# Design review: a nanobody against a Bacteroidota DUF5672 protein

The starting design was a 124-residue nanobody (VHH) modelled against a DUF5672 domain-containing protein from Bacteroidota, possibly a single domain of it.

Target sequence: MFFIFGINRKPIGKESRKIYRNGSEVNAIITIYRTYFELFFIPLIPLGKKYSIFIPHSDEYFEQNYFSKMPEDLLEICRDVGRKY

Starting nanobody: QVQLQESGGGLVQAGGSLRLSCTTSGRTFSIYTMSWFRQAPGEEREFVGAILLDLGLTYYADSVKGRFTISRDNAKNTFYLQMNSLKTEDTAVYYCAASKEDRIYDSEGQYDYWGQGTQVTVSS

Backbone model:
């Protein structure tokens, strides 16, 4: 078993935050990831931080990938939470 | 929770071209890598090529490099394998596969979801 190259996404933090959505205050769970480009399991290029956000009230989940585009307002909240990481 | 469906297989003469499709459905937000494998009778599944979806970076097996191309549609739920300059050695059942890891592996054991396969037969 052998991978050739890819992106390592390591979770480095998880934060809970109250946010306003559709006129009400709801809880959001934000996960902060640190990412690297890897060649043969060797991390070569740091790519920075990425985020996911889960909103249990509405069962919404967003992350930064090909199939899931995070709304800009939620991404700003994630960046604010992630500043201390 | 991810379903993959291949289509577009068939009979083609050597030197010809064929385009395979792989349609994705379900909880696709967890998918980072799409790949193609193939299996000839009596052989193990062989890596053909793959794409890291976020970077758009592709990698191909040496046996198909320059002849096969992976691409995607604008709706983001269909992936293609364009096969040009086909040879009789390309005869196989072709499978699409998807991984929850943002990594290209040349081994079938590292892919989480699989289609049912589509037969490609190249006659001389």
């Amino acid at each position: 078993m052998f991978f050739i190259f890819g992106i390592n996404r390591k979770p480095i933090g998880k934060e809970s935050r109250k946010i306003y959505r559709n006129g009400s205050e709801v809880n959001a769970i934000i996960t902060i990831y640190r990412t690297y480009f890897e060649l043969f399991f060797i991390p070569l290029i740091p790519l920075g931080k990425k985020y996911s956000i889960f909103i249990p009230h509405s069962d919404e989940y967003f992350e930064q990938n090909y199939f899931s585009k995070m709304p800009e307002d939620l991404l700003e909240i994630c960046r604010d939470v992630g500043r201390k990481y | 929770q991810v379903q993959l469906q291949e289509s577009g297989g068939g009979l083609v003469q050597a030197g010809g071209s064929l385009r395979l499709s792989c349609t994705t459905s379900g909880r696709t937000f967890s998918i980072y890598t799409m790949s193609w494998f193939r299996q000839a009778p009596g052989e193990e599944r062989e890596f053909v090529g793959a794409i890291l979806l976020d970077l758009g970076l592709t990698y191909y097996a040496d046996s198909v490099k320059g002849r096969f191309t992976i691409s995607r549609d604008n709706a983001k739920n269909t992936f293609y394998l364009q096969m040009n300059s086909l040879k009789t050695e390309d005869t196989a059942v072709y499978y699409c596969a998807a991984s929850k890891e943002d990594r290209i592996y040349d081994s079938e054991g590292q892919y989480d979801y699989w289609g049912q396969g589509t037969q490609v037969t190249v006659s001389s």

All structures and outcomes here were computed, and none was measured. Numbering is sequential along each chain and follows no antibody scheme.

The binder's CDR3 lay along the target's N-terminal strand, with backbone hydrogen bonds from Asp102 to target Ile7 and from Ile104 to target Ile4 and Phe5. Binder Asp54 and Asp102 formed salt bridges with target Arg9, and binder Arg103 with target Glu38. CDR2 covered target Phe5 to Ile7 and, with CDR1 and the framework, met the target loop carrying Tyr66 and Phe67.

## Candidate 1

Asp54Phe + Arg103Tyr was predicted to be deleterious. Both mutations removed charged side chains, which had paired with target Arg9 and Glu38 respectively. The binder could not be placed reliably, so any cost of losing those salt bridges remained an inference.

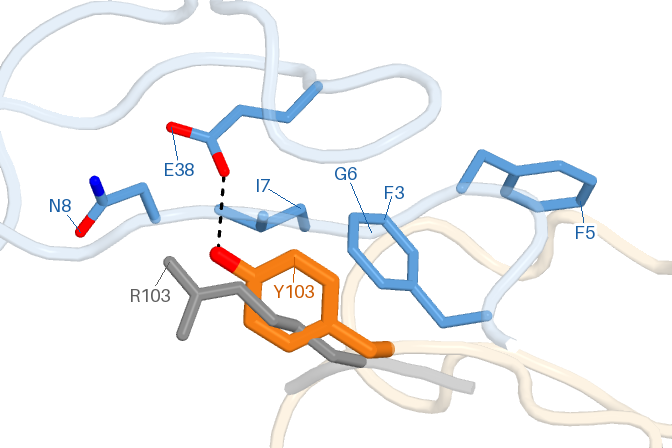
Arg103Tyr near target Phe5, Gly6 and Glu38, with the old side chain gray, the new one orange and target residues blue. Here and below, any dashes link polar atoms that lie close in one sampled model; only those that persist from model to model count as bonds in the text.

## Candidate 2

Leu57Tyr + Ile104Phe gave a poorer predicted binder than the starting design. Both original side chains had rested against target Phe5. Two larger rings may have crowded that spot, but the model was too uncertain to show new contacts.

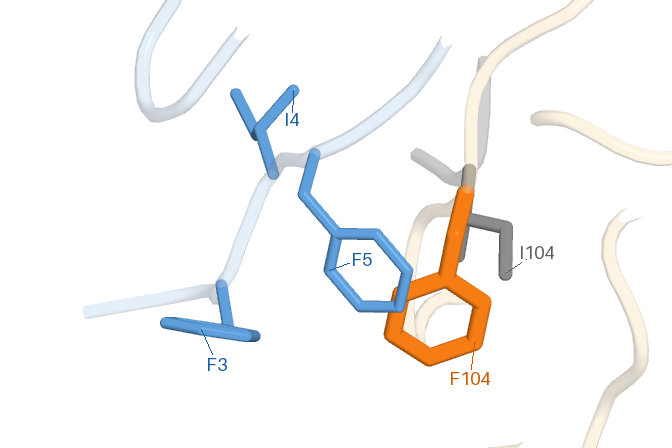
Ile104Phe beside target Phe3, Ile4 and Phe5.

## Candidate 3

With Tyr59Met + Asp102Met, the modelled interface deteriorated. Binder Tyr59 had touched target Ile4 and Phe5, and Asp102 had paired with target Arg9. Methionine supplies neither a ring nor a charge, a plausible cost that could not be checked without a dependable binding geometry.

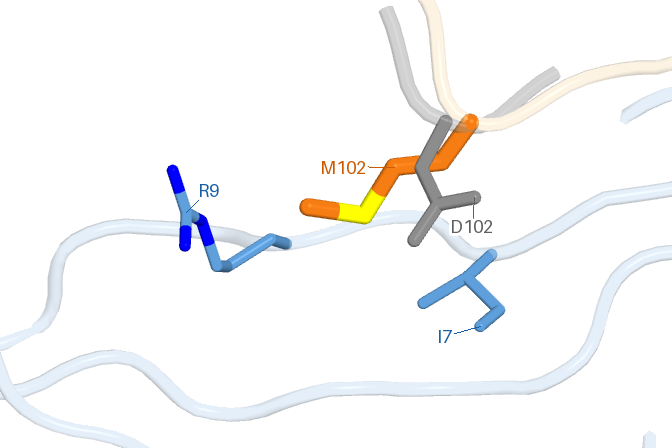
Asp102Met with target Ile7 and Arg9.

## Candidate 4

Tyr32His + Leu57Tyr was predicted to be deleterious, leaving the starting design as the running best. Binder Tyr32 had hydrogen-bonded to target Glu63 and Asn65, which the shorter histidine might not reach, and Leu57 had contacted target Phe5. No trustworthy arrangement emerged to explain the result.

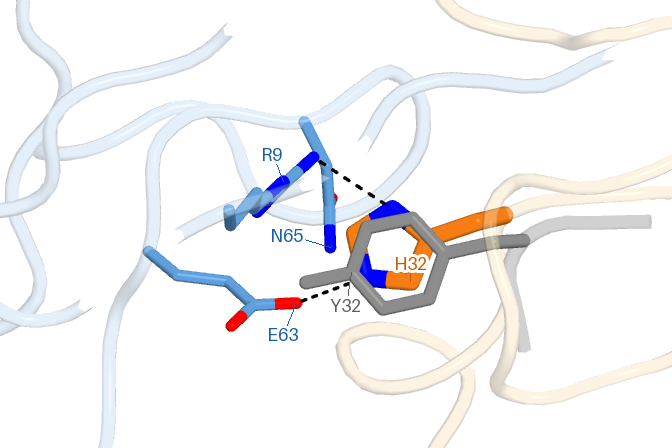
Tyr32His among target Arg9, Glu63 and Asn65.

## Candidate 5

Leu53Val + Tyr105Ser was predicted to be beneficial and became the running best. Binder Val53 kept leucine's contacts with target Tyr66 and Phe67. Where Tyr105 had leaned on target Phe2 and Phe3, serine hydrogen-bonded to the Phe3 backbone and touched Ile4.

Binder Phe47 and Tyr59 also gained contact with target Phe3, while Leu52 and Leu57 lost target Phe5. A small polar residue may have let the target's N-terminus settle closer, though the two mutations were not separated.

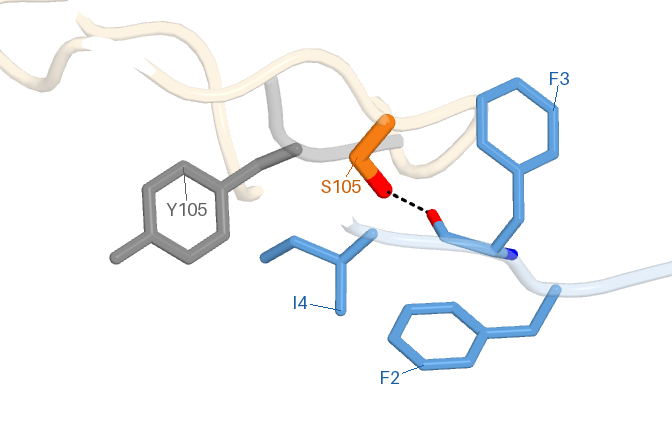
Tyr105Ser alongside target Phe2, Phe3 and Ile4.

## Candidate 6

The modelled interface improved with Tyr32Arg + Arg103Tyr, and both were carried forward. Binder Arg32 replaced tyrosine's hydrogen bonds with a salt bridge to target Glu63, despite lying near the like-charged target Arg9.

Binder Tyr103 traded the salt bridge to target Glu38 for a hydrogen bond, and added target Gly6 and Ile7 to existing contacts with Ile4, Phe5 and Phe41. Its ring probably suited this largely nonpolar strand while its hydroxyl still served the acid.

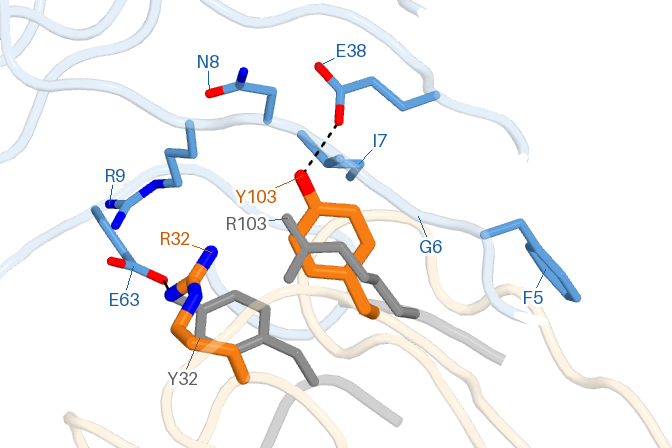
Arg103Tyr and Tyr32Arg with target Phe5 to Arg9, Glu38 and Glu63.

## Candidate 7

Asp54Phe + Gln110Glu was predicted to be neutral and was not kept. In the running best, binder Asp54 paired with target Lys50. Phenylalanine gave up that salt bridge but lay against target Ile7, Arg9, Lys50 and Asn65, perhaps an even trade. Binder Glu110 made fuller contact with target Ile4, which glutamine had only grazed.

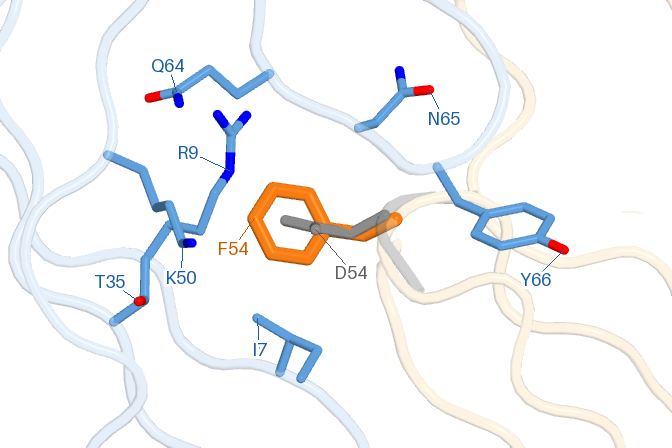
Asp54Phe amid target Ile7, Arg9, Lys50 and Asn65.

## Candidate 8

Tyr103Val + Ser107Met made a poorer predicted binder. Binder Val103 retained only target Ile4, losing Phe5 to Ile7, Phe41 and the hydrogen bond to Glu38. Binder Met107 added contact with target Ile4, apparently too little to replace the ring's coverage.

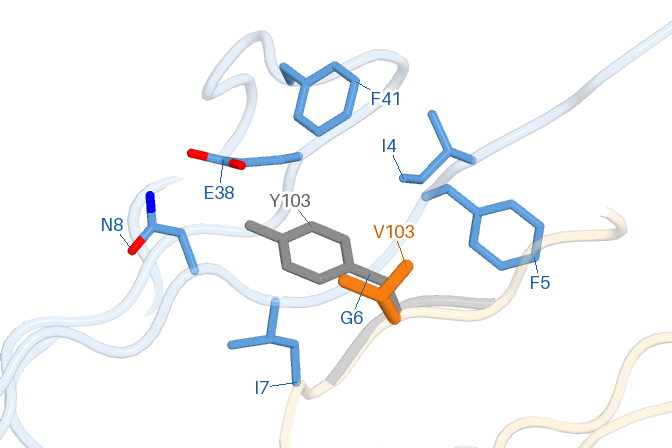
Tyr103Val facing target Ile4 to Asn8, Glu38 and Phe41.

## Candidate 9

Asp54Met + Tyr103Glu was predicted to be deleterious. Binder Glu103 covered less of the strand and put a negative charge beside target Glu38, probably a repulsive pairing. Binder Met54 gained contact with target Arg9 but lost the salt bridge to Lys50, so either mutation could have contributed.

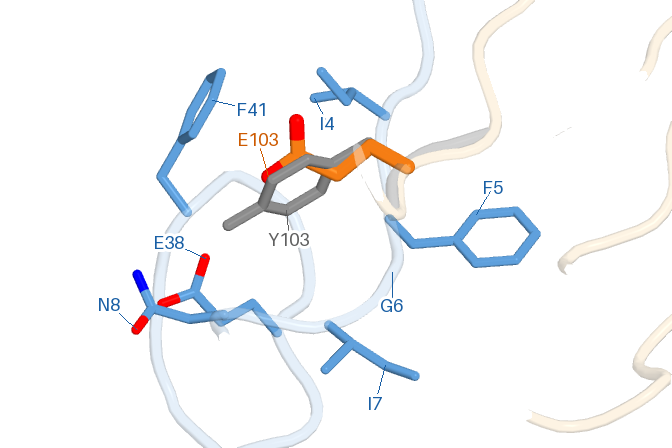
Tyr103Glu near target Ile4, Phe5 and Glu38.

## Candidate 10

After Val53Leu + Asp102Met, the modelled interface deteriorated. Binder Leu53 still touched target Phe67, and Met102 kept the backbone bond to target Ile7 while contacting Arg9. These contacts explained little, although binder Asp54 lost its hold on target Ile7 and Lys50, suggesting an indirect cost.

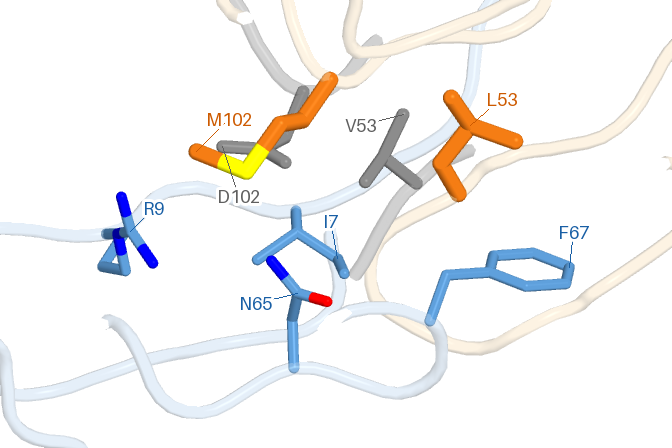
Asp102Met and Val53Leu with target Ile7, Arg9, Asn65 and Phe67.

## Candidate 11

Val53Ala + Ser105Phe produced a much poorer predicted binder. Binder Phe105 lacked the hydroxyl that had bonded to the backbone of target Phe3. Binder Ala53 gained target Asn65 and a backbone bond to Tyr66, while binder Asp54 lost its own bond to that residue. Both the missing hydroxyl and the rearranged CDR2 may have mattered.

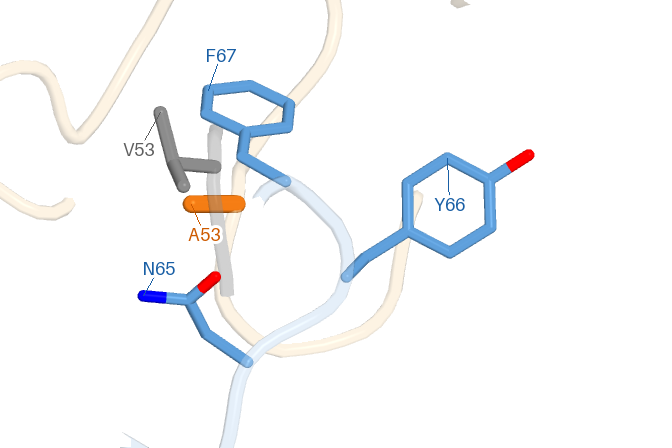
Val53Ala beside target Asn65, Tyr66 and Phe67.

## Candidate 12

Ser105His + Glu108Asp was predicted to be strongly deleterious. Binder His105 touched target Ile4 but lost the bond to the Phe3 backbone, and binder Phe47 and Ser107 parted from target Phe3 and Phe2 respectively. Binder position 108 had no stable target contact in either form, making histidine the likelier cause.

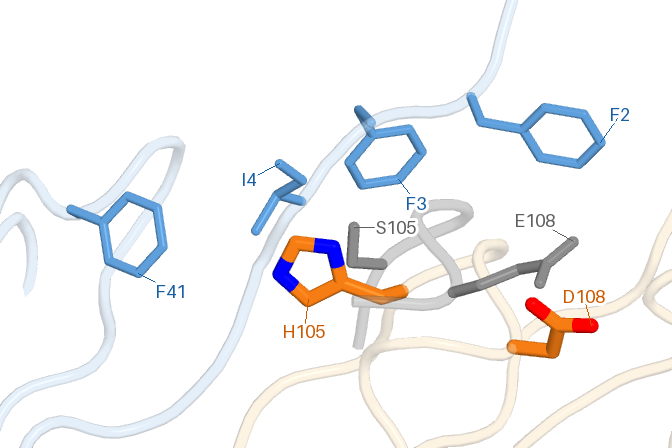
Ser105His and Glu108Asp with target Phe2, Phe3, Ile4 and Phe41.

## Candidate 13

The modelled interface deteriorated with Ile51Val + Leu55Tyr. The shorter binder Val51 no longer reached target Phe67, and Tyr55 contacted only target Ile7, as leucine had. Salt bridges from binder Arg32 to target Glu63 and from binder Asp54 to target Lys50 also disappeared, suggesting a wider disturbance.

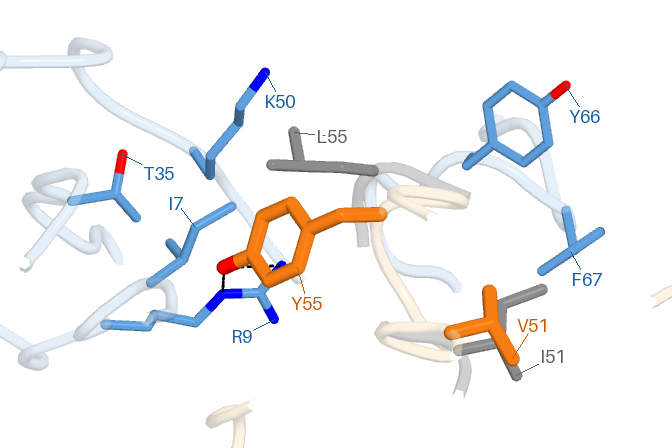
Leu55Tyr and Ile51Val with target Ile7, Lys50, Tyr66 and Phe67.

## Candidate 14

Asp54His + Ser105Leu was a far poorer predicted binder than the running best. It removed the acid paired with target Lys50 and the hydroxyl bonded to target Phe3. Those losses may explain the drop, but the complex was too uncertain to interpret.

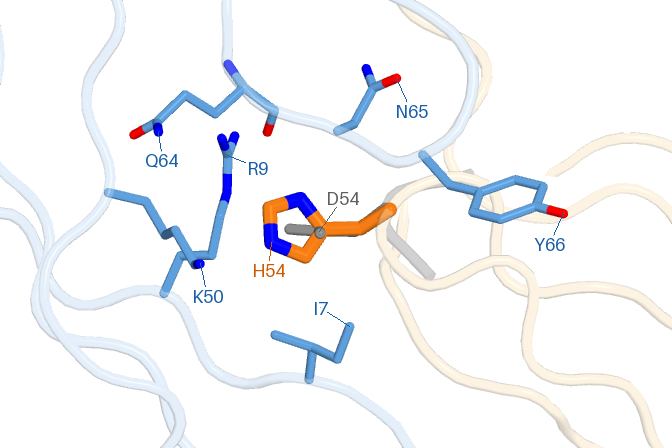
Asp54His near target Ile7, Arg9, Lys50 and Tyr66.

## Candidate 15

Thr33Ala + Asp54Phe was predicted to be beneficial and became the running best. Binder Phe54 exchanged the salt bridge for packing against target Ile7, Arg9, Thr35, Lys50 and Asn65, keeping the backbone bond to Tyr66. An aromatic ring can lie favorably against arginine and lysine side chains. Binder Leu52 and Leu57 also gained contacts along the target strand.

Binder position 33 made no lasting target contact before or after. Since Asp54Phe had been neutral alongside Gln110Glu, either Ala33 helped indirectly or Glu110 had masked a gain.

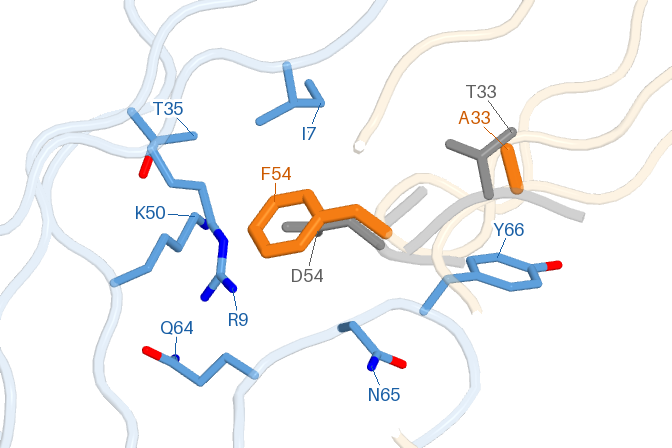
Asp54Phe and Thr33Ala with target Ile7, Arg9, Thr35, Lys50 and Asn65.

## Candidate 16

Leu55Asp + Ser107Ile yielded a poorer predicted binder. Binder Asp55 put a charge against the nonpolar target Ile7, probably an unfavorable match. Binder Phe54 lost target Ile7 and Lys50, and binder Arg32 lost its salt bridge. Gains such as Ile107 reaching target Ile4 apparently did not compensate.

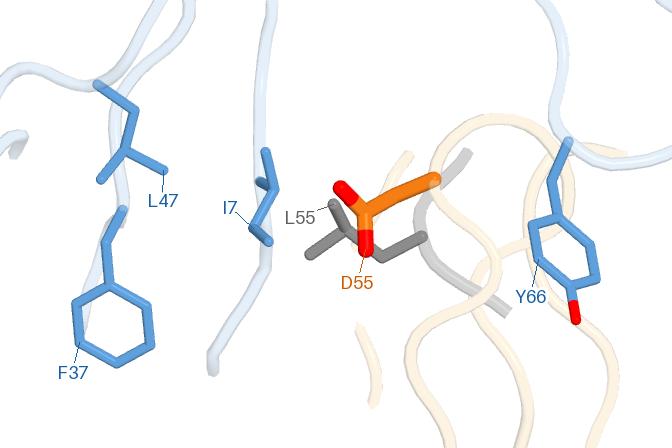
Leu55Asp among target Ile7, Phe37, Leu47 and Tyr66.

## Candidate 17

With Tyr103Arg + Ser105His, the modelled interface deteriorated sharply. Binder Arg103 restored the salt bridge to target Glu38 but gave up Phe5 and Gly6. Binder His105 again lost the bond to target Phe3, and Ser107 lost target Phe2. The charge pair seemingly could not offset a looser fit along the strand.

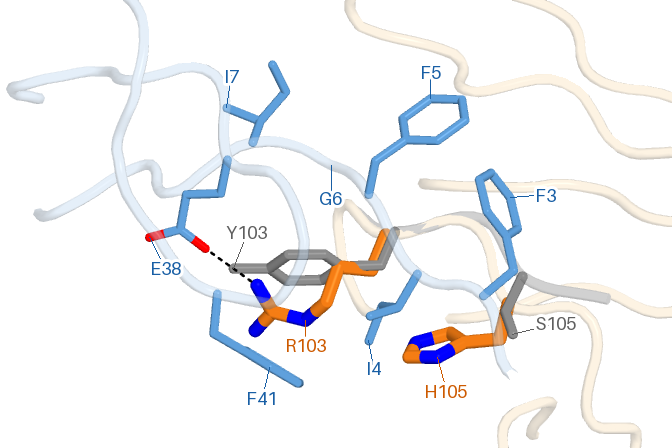
Tyr103Arg and Ser105His with target Phe3 to Ile7, Glu38 and Phe41.

## The final design

The best design was candidate 15, carrying Tyr32Arg + Thr33Ala + Leu53Val + Asp54Phe + Arg103Tyr + Tyr105Ser. It was a far better predicted binder than the start, with an interface modelled at moderate confidence.

Final nanobody: QVQLQESGGGLVQAGGSLRLSCTTSGRTFSIRAMSWFRQAPGEEREFVGAILVFLGLTYYADSVKGRFTISRDNAKNTFYLQMNSLKTEDTAVYYCAASKEDYISDSEGQYDYWGQGTQVTVSS

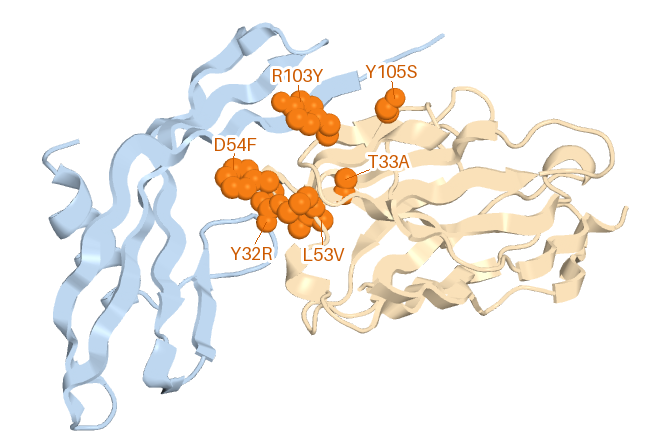
The final complex, with the target pale blue, the binder pale orange and side chains that differ from the start as orange spheres.

## What this target wants from a binder

The predictions favored a CDR3 running closely along the target's N-terminus, with backbone bonds from binder Asp102 and Ile104 to target Ile7 and Phe5. The clearest preference was for a small hydrogen-bonding serine at binder position 105, facing the backbone of target Phe3. Every candidate that replaced it with phenylalanine, histidine or leucine fared far worse. At binder position 103, the models favored tyrosine, which both covered the strand and bonded to target Glu38, over valine, glutamate or arginine.

In CDR2, the favored surface was hydrophobic: Ile51 and Val53 against target Phe67, Leu52 and Leu55 against target Ile7, Leu57 against target Phe5, and Phe54 beside target Arg9 and Lys50. Salt bridges from binder Arg32 to target Glu63 and from binder Asp102 to target Arg9 accompanied this packing.

These preferences were inferred from paired mutations and depended on context: Asp54Phe + Arg103Tyr was predicted to harm the starting design, yet both ended up in the best one. Within that limit, the predictions argued against bulk at binder position 105, acids facing target Ile7 or Glu38, tyrosine at binder positions 55 and 57, and methionine in place of binder Asp102.